Target, methylthioribose-1-phosphate isomerase from Gnathostomata: MSLESLRYRRGSLRVLNQLLLPQRSCYEPIGGVRQGWEAIRAMQVRGAPAIAIVGCLSLAVELHGGAGMGQGKAGLETFIHDSLRYLVTARPTAVNMARAAEELGAFTSQEAQREEATAESLRESVIQWAEAMLEKDLRDNRSIGEHGARHLLQASPQDKVTVLTHCNTGSLATAGYGTALGVIRSLHALGCLAHVYCTETRPYNQGARLTAYELVYEHIPATLIADSMVSVAMKEKGVSGEWETRQPDPTATGASWPC

Starting binder, a nanobody (VHH): QVQLQESGGGLVQPGGSLRLSCAASGFSDYFGRTSWVRQAPGEGREWVSSISRFEDSTYYADSVKGRFTIARDNVKNTLYLLMDSLKSDDTAVYYCARREFFTGDDSWGQGTQVTVSS

The site is mostly helical. Target residues F107 to E111 and E120 to D140 flank a loop at R114 to E116, and a strand contributes Y8 and R9. Much of this surface is charged, with a nonpolar patch around target F107, W129, A132 and M133. Numbering is sequential along each chain, not an antibody scheme. All structures and outcomes here are model predictions, plausible but untested by experiment.

The first mutant combines Y30D and F31Y in CDR1 with T58P in CDR2, and predicted affinity increases. Binder Y30 has no stable partner, whereas D30 forms a salt bridge with target R139. Y31 lies against target A132, E135, K136 and R139, as F31 does, and position 58 stays off the interface. The new charge pair is a plausible cause, but no swap is tested alone. All three are carried forward.

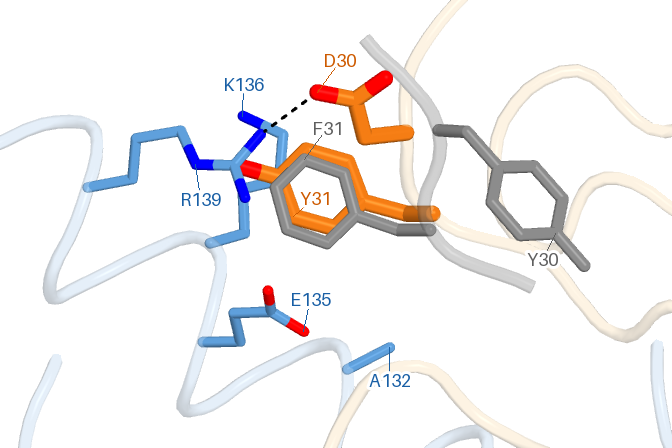
F31Y and Y30D beside target A132, E135, K136 and R139, with old side chains gray, new ones orange and target residues blue. These views use one predicted model apiece and draw its polar contacts as dashes; the description keeps to bonds found in a majority of the models.

Y31N is predicted to destabilize the complex relative to the best design so far. The asparagine hydrogen bonds to target R139 but gives up the ring's packing along A132, E135, K136 and R139. Long charged side chains offer a ring plenty of nonpolar surface, which a hydrogen bond probably cannot replace. Y31 stays.

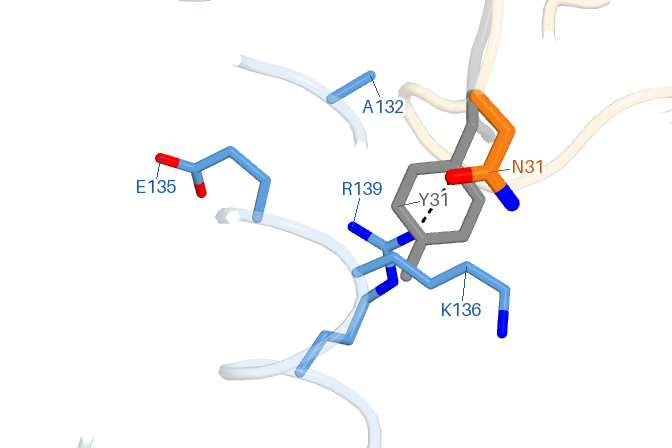
Y31N with target A132, E135, K136 and R139.

With F101I in CDR3, predicted affinity decreases sharply. Binder F101 sits among target F107, Q128, W129 and A132, and the model cannot place the mutant reliably. Isoleucine is also hydrophobic, so this patch may need the reach and flat face of a ring. The swap is dropped.

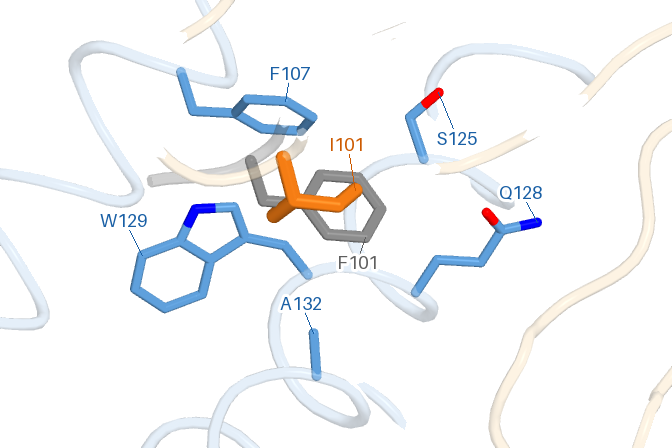
F101I with target F107, S125, Q128, W129 and A132.

The mutant carrying Y31D, R33G and S57T is a poorer predicted binder. D31 trades ring packing for a salt bridge to target R139. In the same loop, R33 pairs with target E111, hydrogen bonds to S125 and rests against S125 and Q128, while glycine only grazes Q128. T57 loses a marginal contact with target R10. Either CDR1 swap could account for the decline, and none of the three is kept.

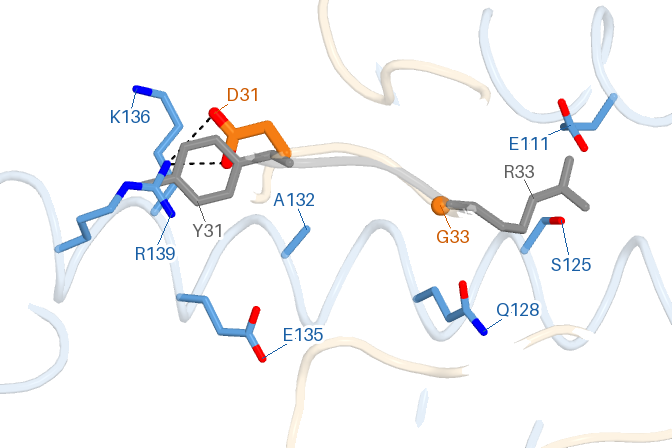
Y31D and R33G with target E111, S125, Q128, A132, E135, K136 and R139.

S50N, in CDR2, is predicted to stabilize the complex. Serine hardly reaches target Q128, but the longer asparagine hydrogen bonds to it, and binder F54 gains contact with target R9. Amides can both donate and accept hydrogen bonds, which likely makes asparagine a good match for this glutamine. This becomes the best design so far.

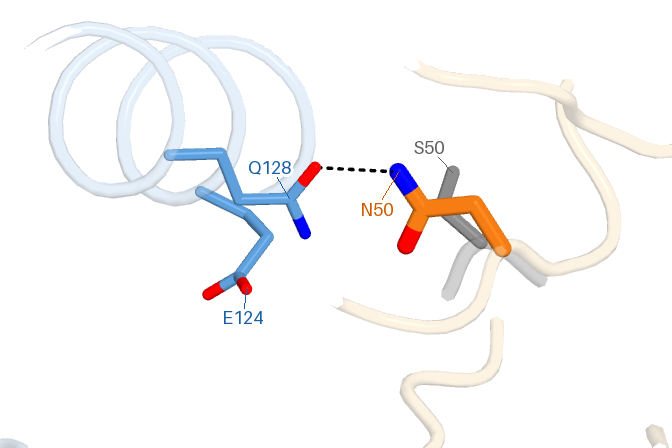
S50N with target E124 and Q128.

Together, Y31D, R33Y and E55G cause a large decrease in predicted affinity. D31 again exchanges packing for a salt bridge to target R139. Y33 hydrogen bonds to target E111 in place of a charge pair, and G55 loses light contact with target R9 and R10. Binder S52 and F54 also come away from target Q128 and Y8, respectively. The cost cannot be divided among the swaps, and all are discarded.

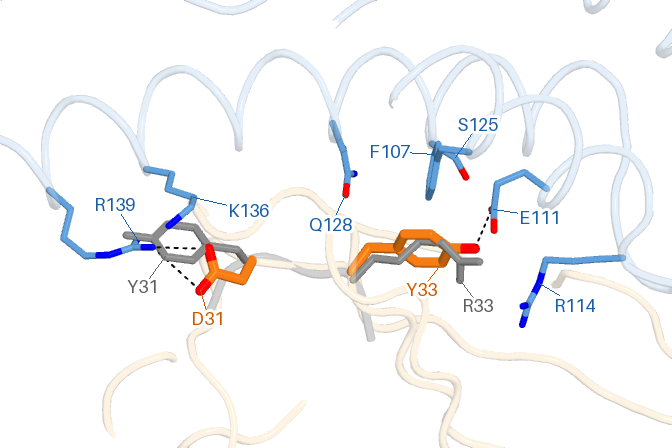
R33Y and Y31D with target F107, E111, R114, S125, Q128, K136 and R139.

Y59R, in CDR2, gives a much poorer predicted binder. The tyrosine lies against target R10 and E124 and hydrogen bonds to R10. Arginine might pair with E124, but could also be repelled by R10. The mutant's placement is too uncertain to check either idea, and Y59 remains.

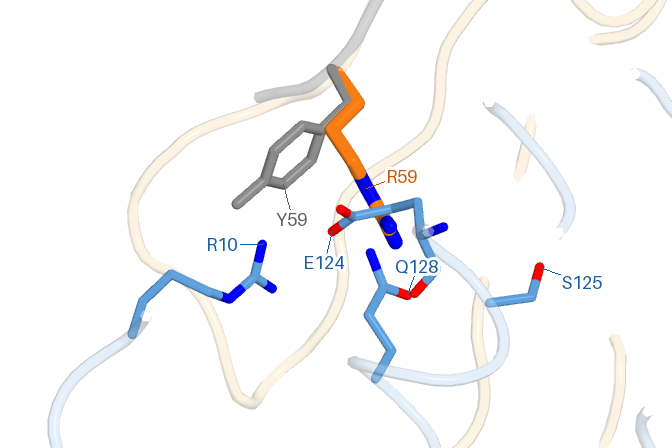
Y59R laid onto the earlier design's pose, with target R10, E124, S125 and Q128.

R33Y alone is predicted to destabilize the complex greatly. Tyrosine touches target E111 and S125 and hydrogen bonds to E111, but the salt bridge is gone. So are the bond from binder N50 to target Q128 and the packing of binder Y59 against target R10. A neutral ring appears to be a poor substitute for a flexible cation here, so R33 is retained.

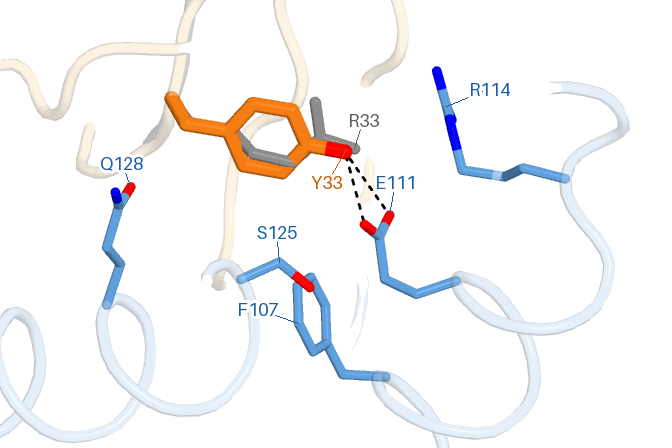
R33Y with target F107, E111, R114, S125 and Q128.

After the CDR2 swap R53Y, predicted affinity decreases steeply. Binder R53 forms a salt bridge with target E135 while sitting near the like-charged R139. Tyrosine finds no lasting partner, although binder F54 gains contact with E135. The lost pairing may matter in this background, or an aromatic ring may suit this loop position badly. The swap is not kept.

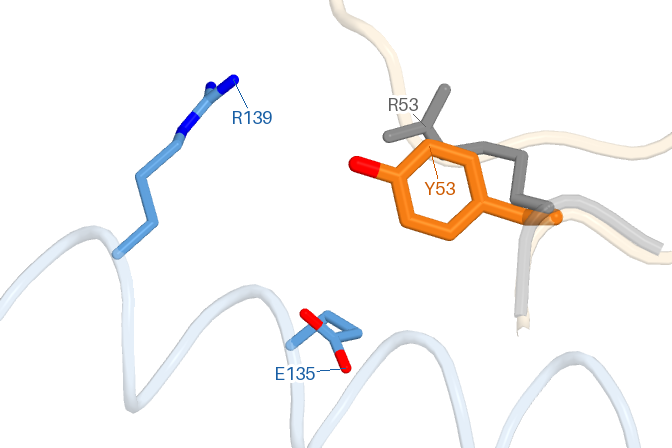
R53Y with target E135 and R139.

The R33A mutant is a far poorer predicted binder, and its bound orientation is unresolved. A methyl group cannot reproduce arginine's salt bridge to target E111. Taken with the glycine and tyrosine mutants, this suggests that the long positive side chain earns its place despite the nearby target R114. R33 stays.

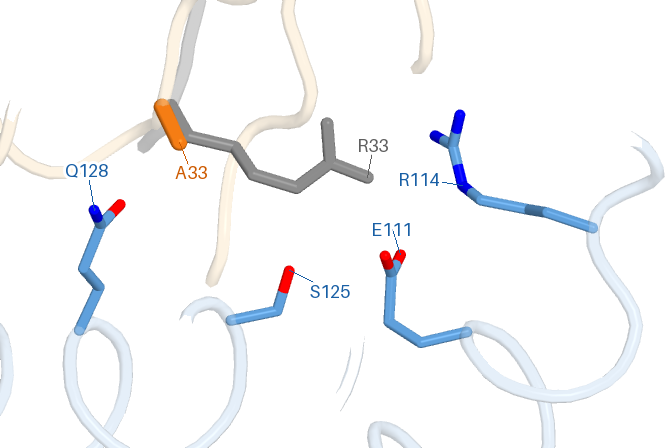
R33A with target E111, R114, S125 and Q128.

F54N, in CDR2, is predicted to destabilize the complex severely. The phenylalanine spans target Y8 and R9 on the strand and E131 on the helix. No dependable structure emerges for the mutant, but a small polar amide probably cannot fill that space. F54 is retained.

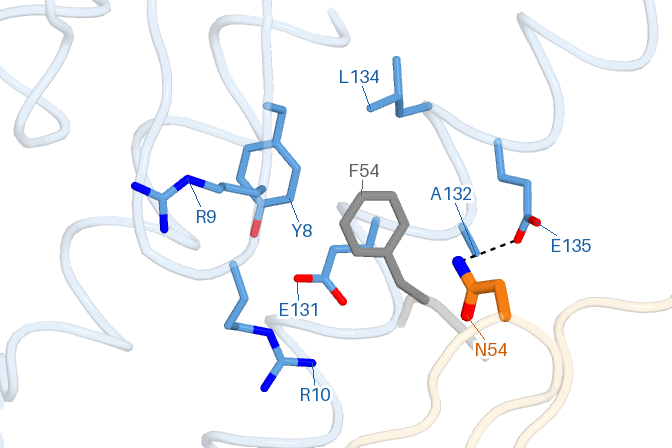
F54N with target Y8, R9, R10, E131, A132, L134 and E135.

With Y59N, predicted affinity decreases by a wide margin, and the model does not settle on a binding mode. Asparagine adds no charge, so repulsion from target R10 cannot explain both swaps at this position. Their more likely shared cost is the loss of the ring against target R10 and E124. The mutant is set aside.

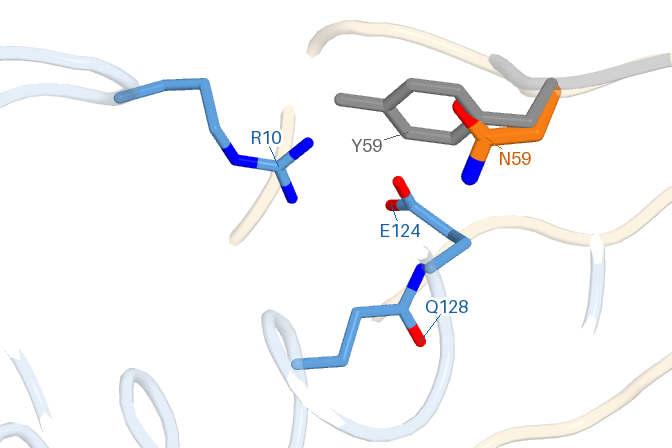
Y59N laid onto the earlier design's pose, with target R10, E124 and Q128.

F102E, in CDR3, makes a much poorer predicted binder. Binder F102 covers target W129, A132, M133 and K136, whereas glutamate keeps only K136, forming a salt bridge with it. Neighboring binder F101 shifts from target F107 and Q128 toward M133 and K136. The charge pair apparently does not repay the disruption of the nonpolar patch, and F102 stays.

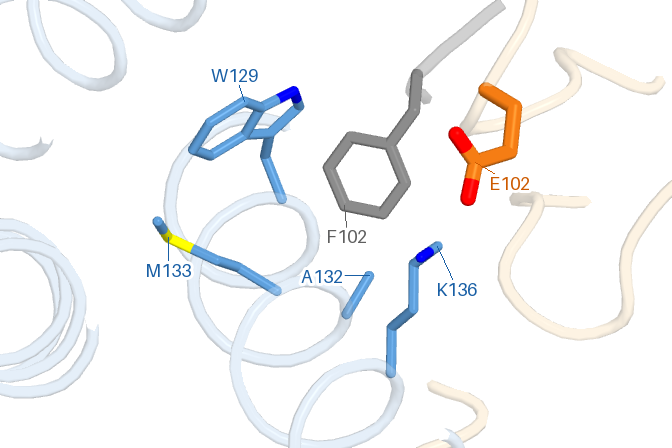
F102E with target W129, A132, M133 and K136.

The combination of Y31Q, N50Y and R53W is predicted to destabilize the complex strongly. Q31 only brushes target R139. Y50 lies against target E124 and Q128 but lacks the hydrogen bond to Q128, and W53 loses the salt bridge to target E135 without finding another partner. Each loss could contribute, and the best design so far is unchanged.

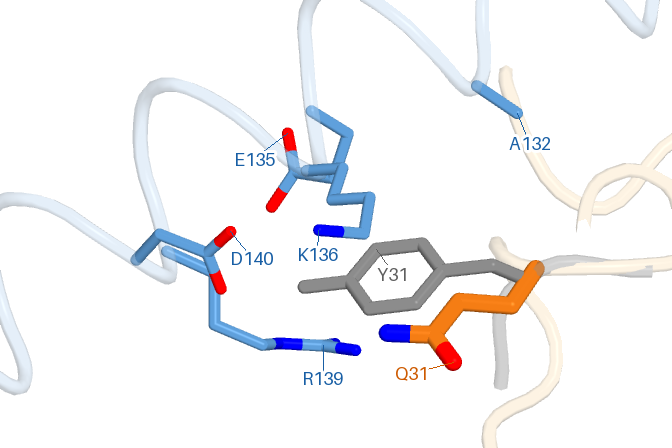
Y31Q with target A132, E135, K136, R139 and D140.

For F102T, predicted affinity decreases sharply. The modelled complex is too uncertain to read contacts from. Threonine is uncharged, so the problem it shares with glutamate is probably the absence of a large hydrophobic group over target W129, A132 and M133. The swap is dropped.

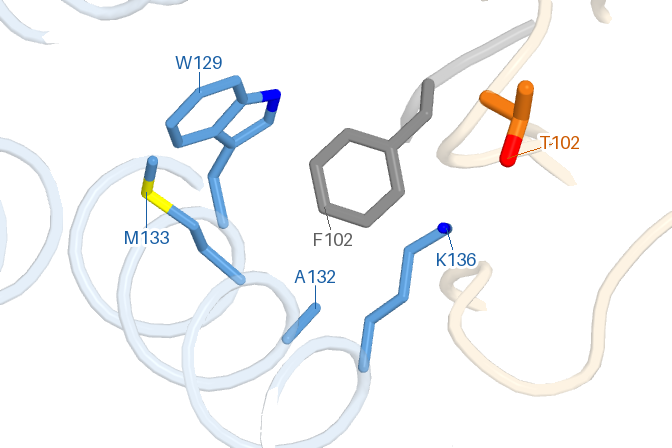
F102T with target W129, A132, M133 and K136.

S52T, in CDR2, yields a better predicted binder. Both side chains rest against target Q128. Binder Y59 gains contact with target E120 but loses its hydrogen bond to R10. Binder R53 loses its salt bridge to target E135, and binder F54 leaves target R9. The added methyl may improve the fit or steady the loop, though the contacts do not explain the gain. T52 joins the best design so far.

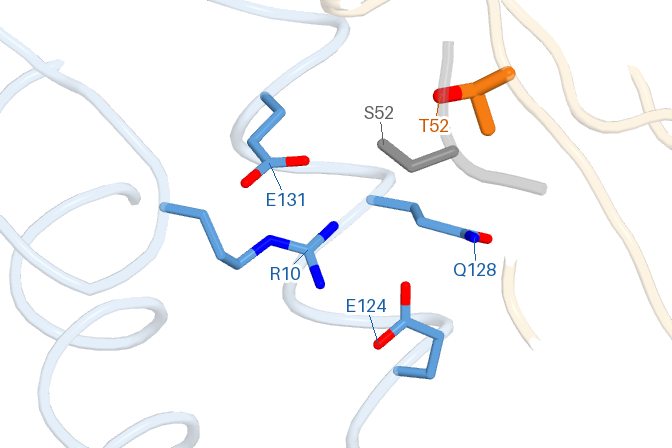
S52T with target R10, E124, Q128 and E131.

R53E leaves predicted affinity about the same. In this background binder R53 has no salt bridge to lose and merely sits near target R139. Glutamate removes that like-charge pairing but makes no steady contact itself. Target R139 loses its salt bridge with binder D30 and gains a backbone hydrogen bond with binder D29, while binder F54 moves from target Y8 toward A132 and E135. These changes may roughly cancel, and R53 is kept.

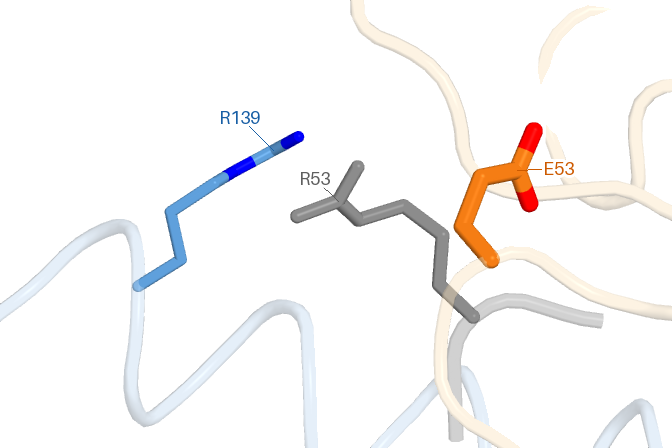
R53E with target R139.

The best design overall carries Y30D, F31Y, S50N, S52T and T58P. It is a far better predicted binder than the start, and its interface is modelled with confidence.

Final sequence: QVQLQESGGGLVQPGGSLRLSCAASGFSDDYGRTSWVRQAPGEGREWVSNITRFEDSPYYADSVKGRFTIARDNVKNTLYLLMDSLKSDDTAVYYCARREFFTGDDSWGQGTQVTVSS

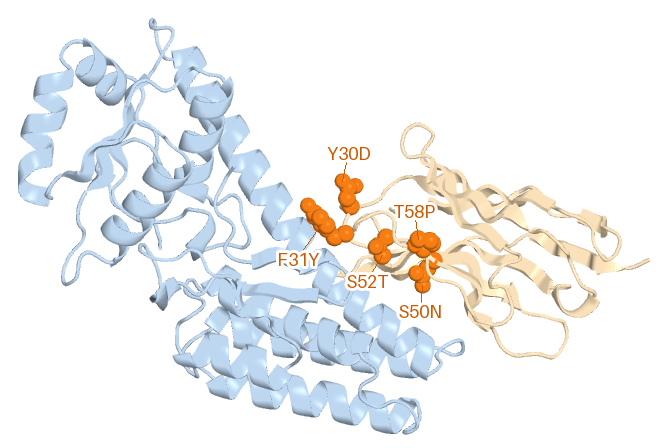
The whole final complex, with the target pale blue, the binder pale orange and the side chains that differ from the start as orange spheres.

The predictions favor a binder that lays aromatic rings along this helical site. Binder F101 and F102 cover the patch formed by target F107, W129, A132 and M133. Binder F54 sits against target Y8, E131 and L134, and binder Y59 against target E120 and E124. A ring at binder position 31 covers target E135, K136 and R139. Every non-aromatic swap tried alone at these positions lowers predicted affinity, most of them greatly.

Around the rings, the predictions favor arginine at binder position 33 to pair with target E111, and asparagine at 50 and threonine at 52 to meet target Q128. Aspartate at 30 pairs with target R139, though its benefit is seen only alongside F31Y and T58P. Binder position 53 accepts either charge once T52 is present, while the mutants with an aromatic residue there, made with S52, fare badly. Above all, the predictions argue against trading a well-packed ring for a lone hydrogen bond or salt bridge, even on a surface as charged as this one.